The target is a nuclear transport factor 2 family protein from Actinomycetes, possibly one domain of it.

Target sequence: MAETATEDTRQCARRYFEAWTTGDTATAGAALHPDFQFSAGDMQIDGRDAFLSAGAFPRDAVVTMVAEAYEGGVAFQMYDATLDGRTARIVEQLAVKDGLIVRSTFVTDMASFLALTGR
Starting nanobody, the first baseline: QVQLVESGGGLVQPGGSLRLSCAASGFTFSSYVMGWFRQDPGKEREFVAALFPKGDAPAYADSVKGRFTISRDNAKNTLYLQMNNPKPEDTAVYYCARAKEEGSTLFGLEFAYWGQGTQVTVSS

Here is the predicted structure of the unmutated complex.
Amino acid sequence: MAETATEDTRQCARRYFEAWTTGDTATAGAALHPDFQFSAGDMQIDGRDAFLSAGAFPRDAVVTMVAEAYEGGVAFQMYDATLDGRTARIVEQLAVKDGLIVRSTFVTDMASFLALTGR
Amino acid sequence: QVQLVESGGGLVQPGGSLRLSCAASGFTFSSYVMGWFRQDPGKEREFVAALFPKGDAPAYADSVKGRFTISRDNAKNTLYLQMNNPKPEDTAVYYCARAKEEGSTLFGLEFAYWGQGTQVTVSS
């Protein structure tokens, strides 16, 4: 039972990662629960449609998975995002319920993230 | 000649309301992410809210979510911050900001143009 929940979470999170990193934004968006919540540092976006409208998936960054871990309904995906020769290491914690992602907590070194975004 | 001019600041009682305005000129207003930031004396400037132009999608700081509402009127080139149920910790100079690049998204976002600020003081 717990192994099945962990495996379901792994498949959901991996499909999400593969979809958004390869530009399949329709498949990536379909993985999100309508009430999806996103947070990054102080910024929070409530709702799947608001998150998607904010252009939530990078178009120009090269993303490389560094490490991943899954337990129950929670996924941790550590990846490097590189844009214009600048790299930020991100950990994204995903909460998965009933095959949909209900929450993402985006954790990164804020100085590296701001440098990546052209601050 | 990007110009951002804030107005509407002042003294407000806790539990009251106040609406800030930012009159924008010198650029295609509807094409840019706009935001509000605030700064207490002696502290770093902090993010309050942003409005992404596609779908007018809002983002908020956790500390203001559910109390403040960001919006805009593209016909008037004006950005708003509706401050409901303000708390003493919301006391700050509030700054209107525009993203550096047209069409910025969440992961390419940088704010590069700033107004002069407007003081908001929430009485204790």
């Amino acid at each position: 039972m717990a192994e099945t929940a962990t495996e379901d979470t792994r498949q959901c999170a991996r499909r999400y990662f593969e979809a958004w990193t390869t530009g399949d934004t329709a498949t990536a968006g379909a993985a999100l629960h309508p009430d999806f919540q996103f947070s990054a540092g102080d910024m929070q976006i409530d709702g799947r449609d608001a998150f998607l409208s904010a252009g939530a998936f990078p178009r120009d960054a090269v993303v490389t998975m560094v490490a991943e871990a899954y337990e129950g309904g929670v996924a941790f995906q550590m990846y490097d995002a590189t844009l214009d020769g600048r790299t930020a290491r991100i950990v994204e914690q995903l909460a998965v319920k009933d095959g949909l992602i209900v929450r993402s907590t985006f954790v990164t070194d804020m100085a590296s993230f701001l440098a990546l975004t052209g601050r | 000649q990007v110009q951002l001019v804030e107005s509407g600041g002042g003294l407000v009682q806790p539990g009251g309301s106040l609406r800030l305005s930012c009159a924008a000129s010198g650029f295609t207003f509807s094409s840019y992410v706009m935001g509000w930031f605030r700064q207490d004396p002696g502290k770093e400037r902090e993010f309050v809210a942003a409005l992404f132009p596609k779908g007018d999608a809002p983002a908020y700081a956790d500390s203001v979510k559910g109390r403040f509402t960001i919006s805009r009127d593209n016909a008037k080139n004006t950005l708003y911050l509706q401050m409901n149920n303000p708390k003493p910790e919301d006391t700050a100079v509030y700054y209107c900001a525009r993203a550096k690049e047209e069409g910025s998204t969440l992961f390419g976002l940088e704010f590069a143009y700033w107004g002069q600020g407007t003081q908001v003081t929430v009485s204790s």

Nobody has made or assayed any binder described here; the structures and the effects on binding are all computed. Residues are numbered sequentially along each chain.

What happens when the binder's Ala57Leu, in CDR2, is combined with Leu106Phe, in CDR3? This variant is far less likely to bind, by the model, and the baseline stays as it is. Ala57 packs against the target's Ala50, while Leu106 sits among the target's Phe38, Met43, Ile45, Phe51 and Ala56 and shares a backbone-to-backbone hydrogen bond with Ala54. With both edits, the model finds no placement it can trust. Both new side chains are larger, so crowding is a plausible reason, but the pair doesn't show which edit matters more.

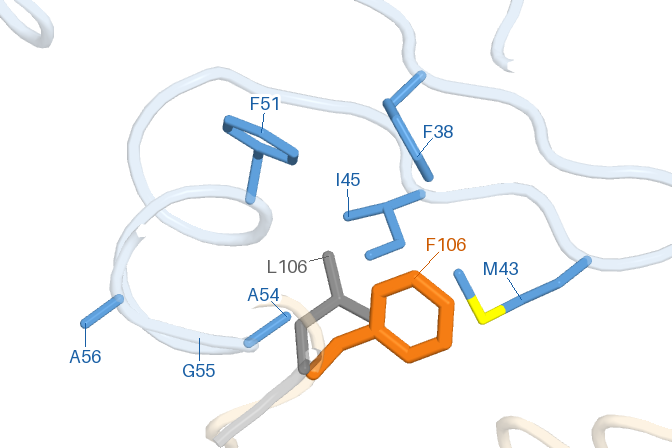
Close-up of Leu106Phe, with the old side chain in gray, the new one in orange and the target's Phe38, Met43, Ile45, Phe51, Ala54, Gly55 and Ala56 in blue. These views use one predicted model apiece and draw its polar contacts as dashes; the text counts only contacts that most of the models share.

What do Lys54Arg, in CDR2, and Glu110Tyr, in CDR3, do together? The modelled interface deteriorates badly, so neither edit is kept. In the baseline, Lys54 only grazes the target's Ser53, and Glu110 has a similarly light touch on Arg119. The variant has no reliable pose to compare. Such slight contacts don't explain so large a loss, and the two edits can't be separated.

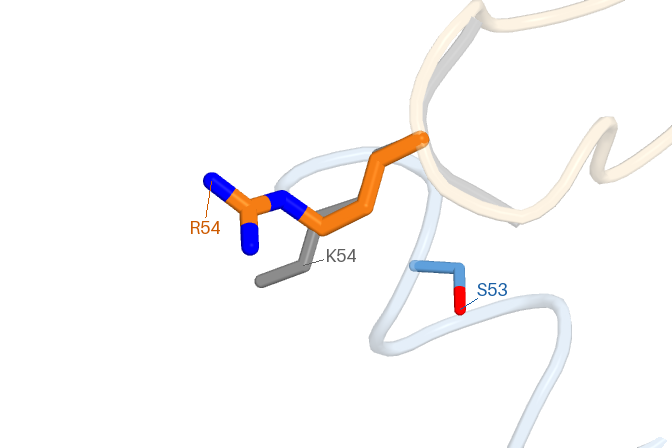
Close-up of Lys54Arg, laid onto the earlier design's pose, with the target's Ser53.

Can leucine stand in for the CDR2 phenylalanine, as Phe52Leu? It is predicted to bind far less well, and phenylalanine stays. Phe52 packs on the target's Ala54; with leucine, the model can't settle on a dependable pose. Leucine is also apolar, but it is smaller and has no aromatic ring, which may leave this contact too weak.

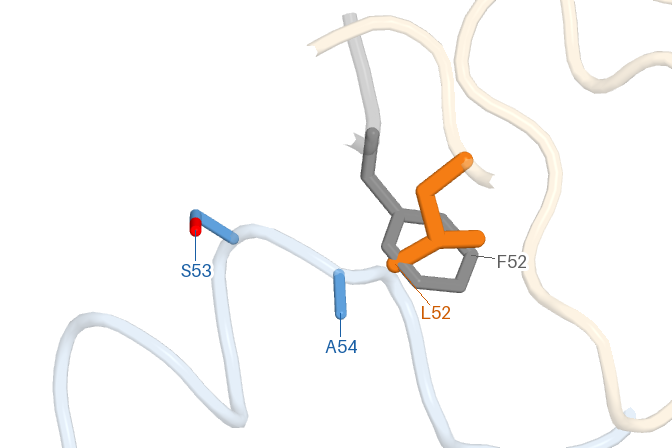
Close-up of Phe52Leu, with the target's Ser53 and Ala54.

And in CDR3, how does Phe107Ile fare? There is a large predicted loss, and the edit is dropped. Phe107 lies against the target's Ala56, Phe57, Pro58, Phe106 and Phe113, three of them aromatic. No trustworthy pose remains with isoleucine. The likely reason is the missing ring, since isoleucine is greasy but can't offer a flat aromatic face.

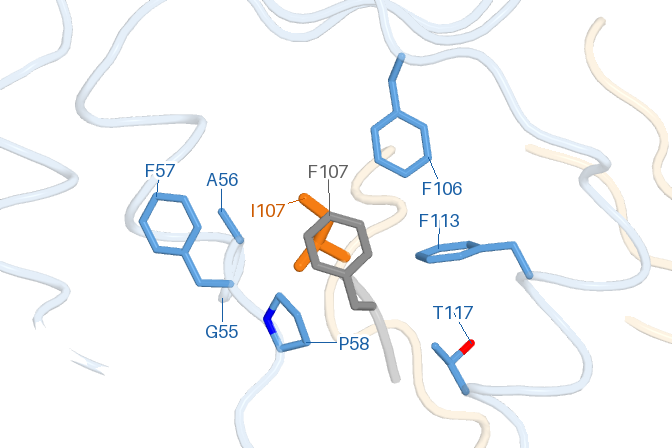
Close-up of Phe107Ile, with the target's Gly55, Ala56, Phe57, Pro58, Phe106, Phe113 and Thr117.

What if two glycines gain side chains, through Gly55Asn in CDR2 and Gly108Thr in CDR3? This variant is more likely to bind, by the model, and both edits carry forward into a new baseline. Gly55 has no steady target contact, whereas Asn55 hydrogen-bonds to the target's Ser53. Neighboring Lys54 now packs on Ser53 too. Thr108, like the glycine before it, just brushes the target's Thr117. The new polar contact at Asn55 may help, but the edits came together and the gain can't be assigned to either.

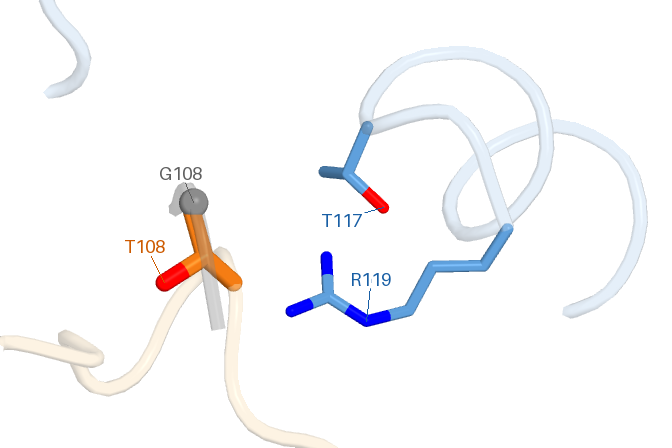
Close-up of Gly108Thr, with the target's Thr117 and Arg119.

Does reversing a charge in CDR3, with Glu110Arg, matter? The prediction hardly moves, and the baseline keeps glutamate. Glu110 packs on the target's Arg119, a pairing of opposite charges. Arg110 gives that up for faint contacts with Leu114 and Gly118. The contact with Arg119 therefore probably contributes little.

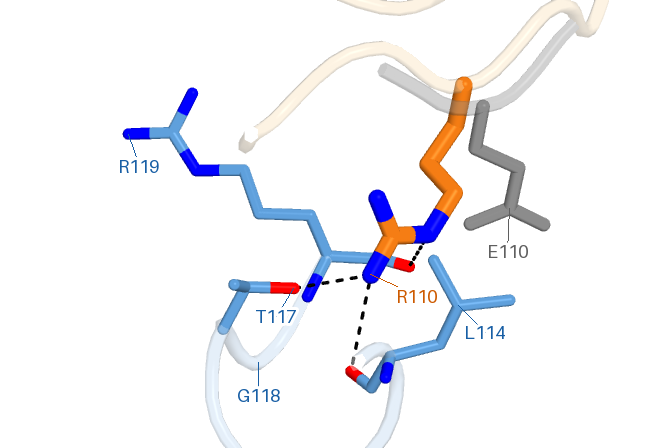
Close-up of Glu110Arg, with the target's Leu114, Thr117, Gly118 and Arg119.

How does CDR2 take Phe52Tyr together with Asn55Arg? It takes them poorly: a large predicted loss, with neither edit kept. The baseline has Phe52 against the target's Ala54 and Asn55 hydrogen-bonded to Ser53, and the variant yields no pose worth trusting. Tyrosine keeps the ring but adds a polar group, while arginine is longer and charged. Either change could be disruptive, and this pair can't tell them apart.

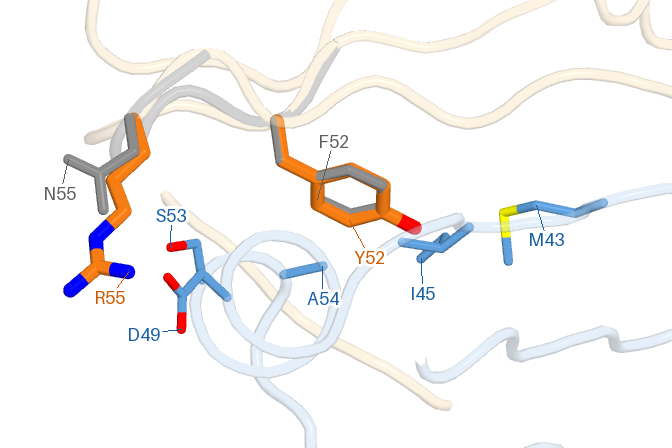
Close-up of Phe52Tyr and Asn55Arg, laid onto the earlier design's pose, with the target's Met43, Ile45, Asp49, Ser53 and Ala54.

Would a bigger apolar side chain suit the end of CDR2, as in Ala59Ile? By the model, this variant is far less likely to bind, so alanine remains. Ala59 packs on the target's Met43 and Ile45. Isoleucine has the same greasy character, yet the pose loses all confidence. Since size is the main difference, the space here is probably tight.

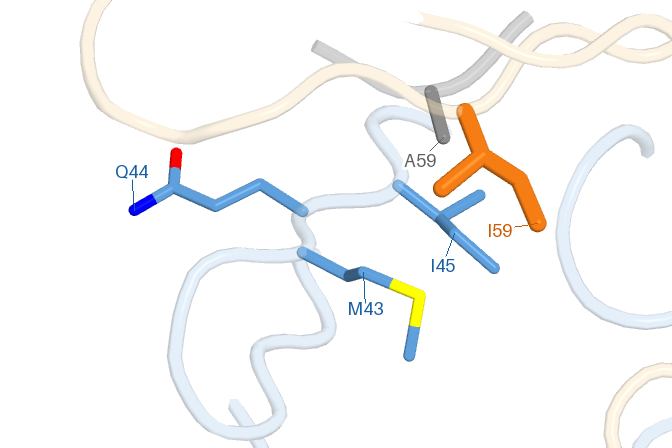
Close-up of Ala59Ile, with the target's Met43, Gln44 and Ile45.

What becomes of the interface with Phe52Asp and Ala57Gly, both in CDR2? It deteriorates severely in the model, and the baseline is unchanged. Phe52 and Ala57 pack on the target's Ala54 and Ala50, and no reliable pose survives their replacement. Aspartate puts a negative charge where an apolar ring was, a likely source of trouble, though the glycine edit may share the blame.

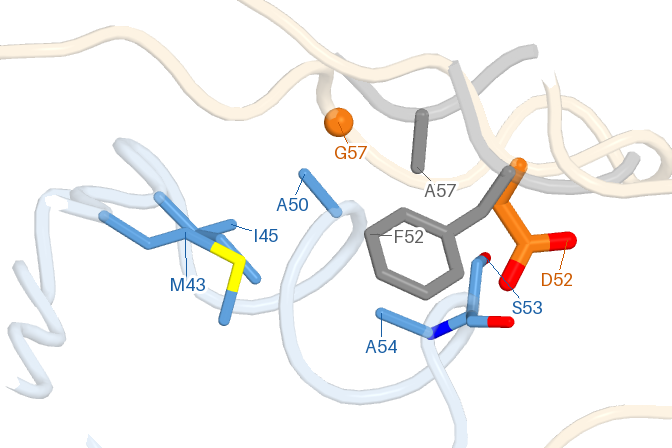
Close-up of Phe52Asp and Ala57Gly, laid onto the earlier design's pose, with the target's Met43, Ile45, Ala50, Ser53 and Ala54.

Can an edit away from the contact surface, Gly103Asp in CDR3, change anything? It brings a predicted gain, and Asp103 joins the baseline. Neither the old glycine nor the new aspartate makes a steady contact with the target, so the contacts leave the improvement unexplained.

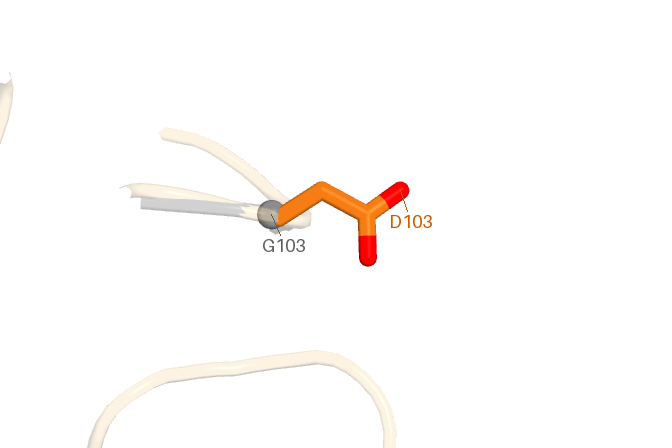
Close-up of Gly103Asp, with no target residue close enough to be drawn.

What do Phe52Leu and Leu106Ile do as a pair? Predicted binding is far weaker, and both edits are left out. The binder shifts on the target. Leu52 packs on Met43 instead of Ala54, and Ile106 touches Phe38 and Met43 but loses Ile45, Phe51 and Ala54, including the backbone hydrogen bond to Ala54. The framework's Phe47 moves from Asp42 and Met43 to Met110, Ala111 and Leu114, and Lys54 loses Ser53. Phe52Leu alone also did badly on the starting design, so losing the ring is a reasonable suspect, but this pair doesn't settle it.

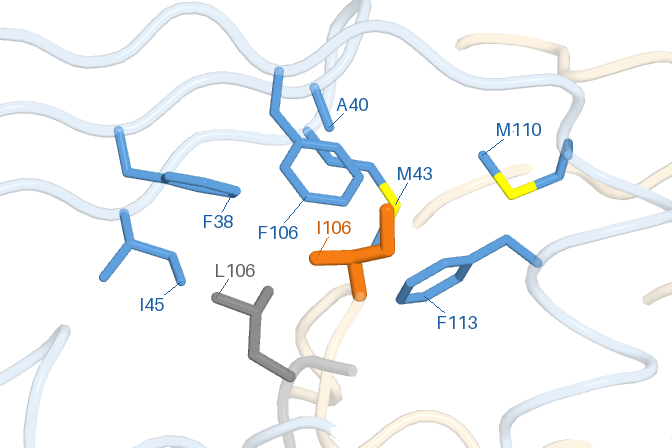
Close-up of Leu106Ile, with the target's Phe38, Ala40, Met43, Ile45, Phe106, Met110 and Phe113.

What does Ala57Gly do by itself? The model predicts a large loss, and alanine stays. Ala57 packs on the target's Ala50, but Gly57 merely skims Asp42 in a different pose. Glycine has no side chain to fill the spot, which may be why the original placement isn't held.

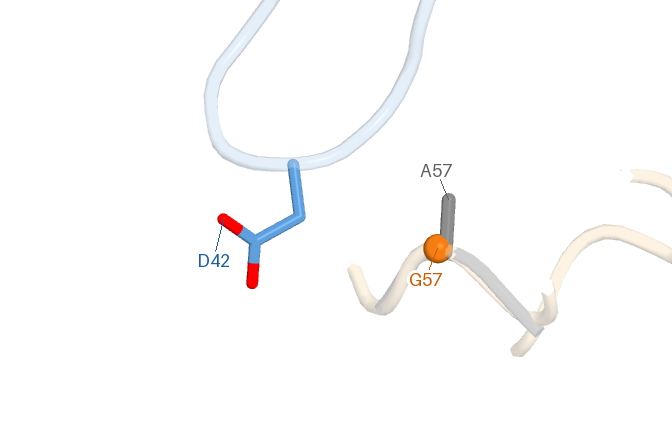
Close-up of Ala57Gly, with the old binder laid onto the new pose and the target's Asp42.

And Leu106Ile on its own? The outlook is about the same, and the baseline keeps leucine. Ile106 still packs on the target's Phe38, Ile45 and Phe51 and keeps the backbone hydrogen bond with Ala54, losing only its packing on Ala54. The two side chains are equally apolar and alike in size, which probably makes them interchangeable here.

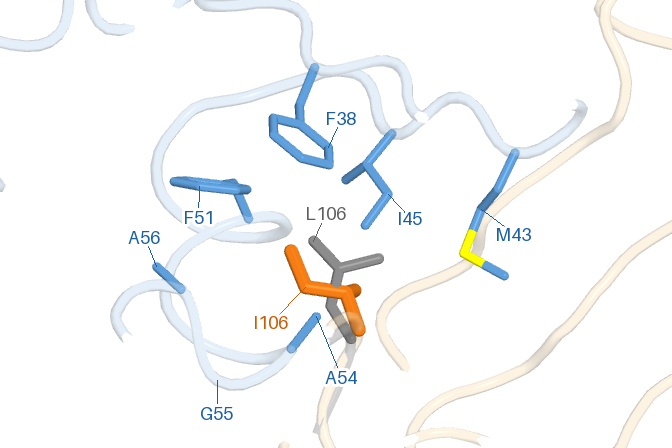
Close-up of Leu106Ile, with the target's Phe38, Met43, Ile45, Phe51, Ala54, Gly55 and Ala56.

How does a larger aromatic side chain do in CDR3, with Phe107Trp? The modelled interface improves, and Trp107 enters the baseline. Phe107 packs on the target's Phe38, Phe51, Ala56, Phe57, Phe106 and Phe113, with a backbone hydrogen bond to Thr117. Trp107 gives up that bond and some of the packing, but keeps Phe57, Phe106 and Phe113, adds Pro58, Ala81 and Ile90, and hydrogen-bonds through its side chain to the backbone of Ala56. Elsewhere, the binder's Asp62 gains a backbone-to-backbone hydrogen bond with Asp42. Tryptophan's wider ring system, with a polar group, plausibly suits this pocket.

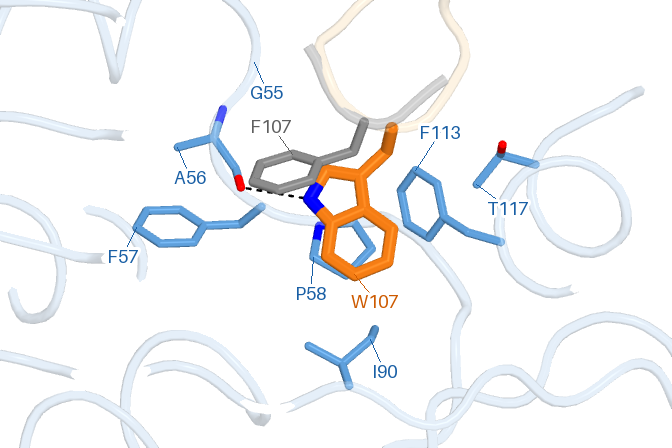
Close-up of Phe107Trp, with the target's Gly55, Ala56, Phe57, Pro58, Ile90, Phe113 and Thr117.

Does the next CDR3 position take tryptophan as well, as Thr108Trp? It is less likely to bind, by the model, and threonine stays. Thr108 lightly touches the target's Thr117 and Arg119, while Trp108 packs on Leu83 and Thr117. That is more contact, not less, so the contacts don't account for the decline.

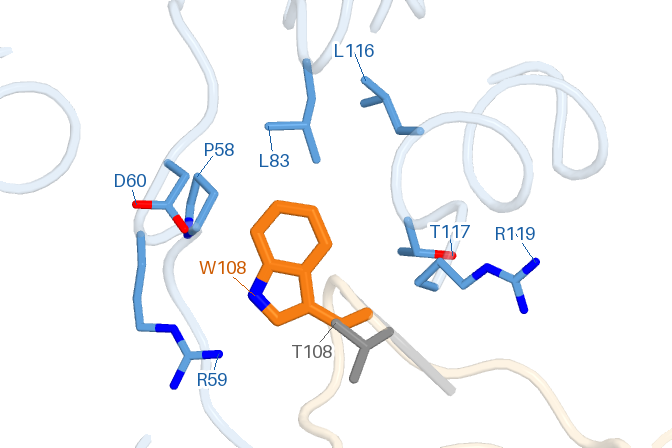
Close-up of Thr108Trp, with the target's Pro58, Arg59, Asp60, Leu83, Leu116, Thr117 and Arg119.

Which design is the overall best? It is the baseline carrying Gly55Asn, Gly103Asp, Phe107Trp and Gly108Thr, and it is predicted to bind far better than the start.

Final sequence: QVQLVESGGGLVQPGGSLRLSCAASGFTFSSYVMGWFRQDPGKEREFVAALFPKNDAPAYADSVKGRFTISRDNAKNTLYLQMNNPKPEDTAVYYCARAKEEDSTLWTLEFAYWGQGTQVTVSS

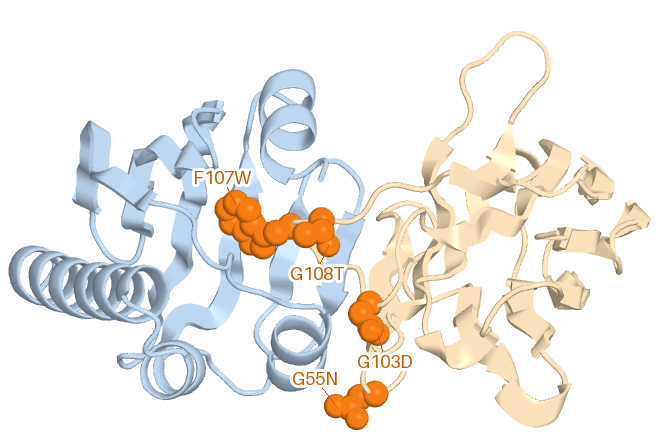
The whole final complex, with the target in pale blue, the binder in pale orange and the side chains that differ from the start as orange spheres.

What, then, does this target want from a binder? The predictions favor a broad aromatic side chain at 107, where tryptophan does better than phenylalanine and isoleucine fails, set among the target's Phe57, Phe106 and Phe113. Position 106 wants a mid-sized apolar side chain, leucine or isoleucine; phenylalanine is doubtful, having failed only in a pair. CDR2 looks exacting. Phenylalanine is favored at 52 over leucine, with tyrosine and aspartate seen only in failed pairs. Alanine is favored at 57 and 59: glycine is too little at 57, and isoleucine apparently too much at 59. Asparagine at 55 offers a hydrogen bond to Ser53, though its share of the gain is unproven. At the framework edge, Lys65 forms a salt bridge with the target's Asp46 and, like Asp62, hydrogen-bonds to Gln44; no variant tests either, so keeping them is the cautious choice. Position 110 tolerates either charge, 108 is better with threonine than tryptophan, and aspartate at 103 helps for reasons the contacts don't show.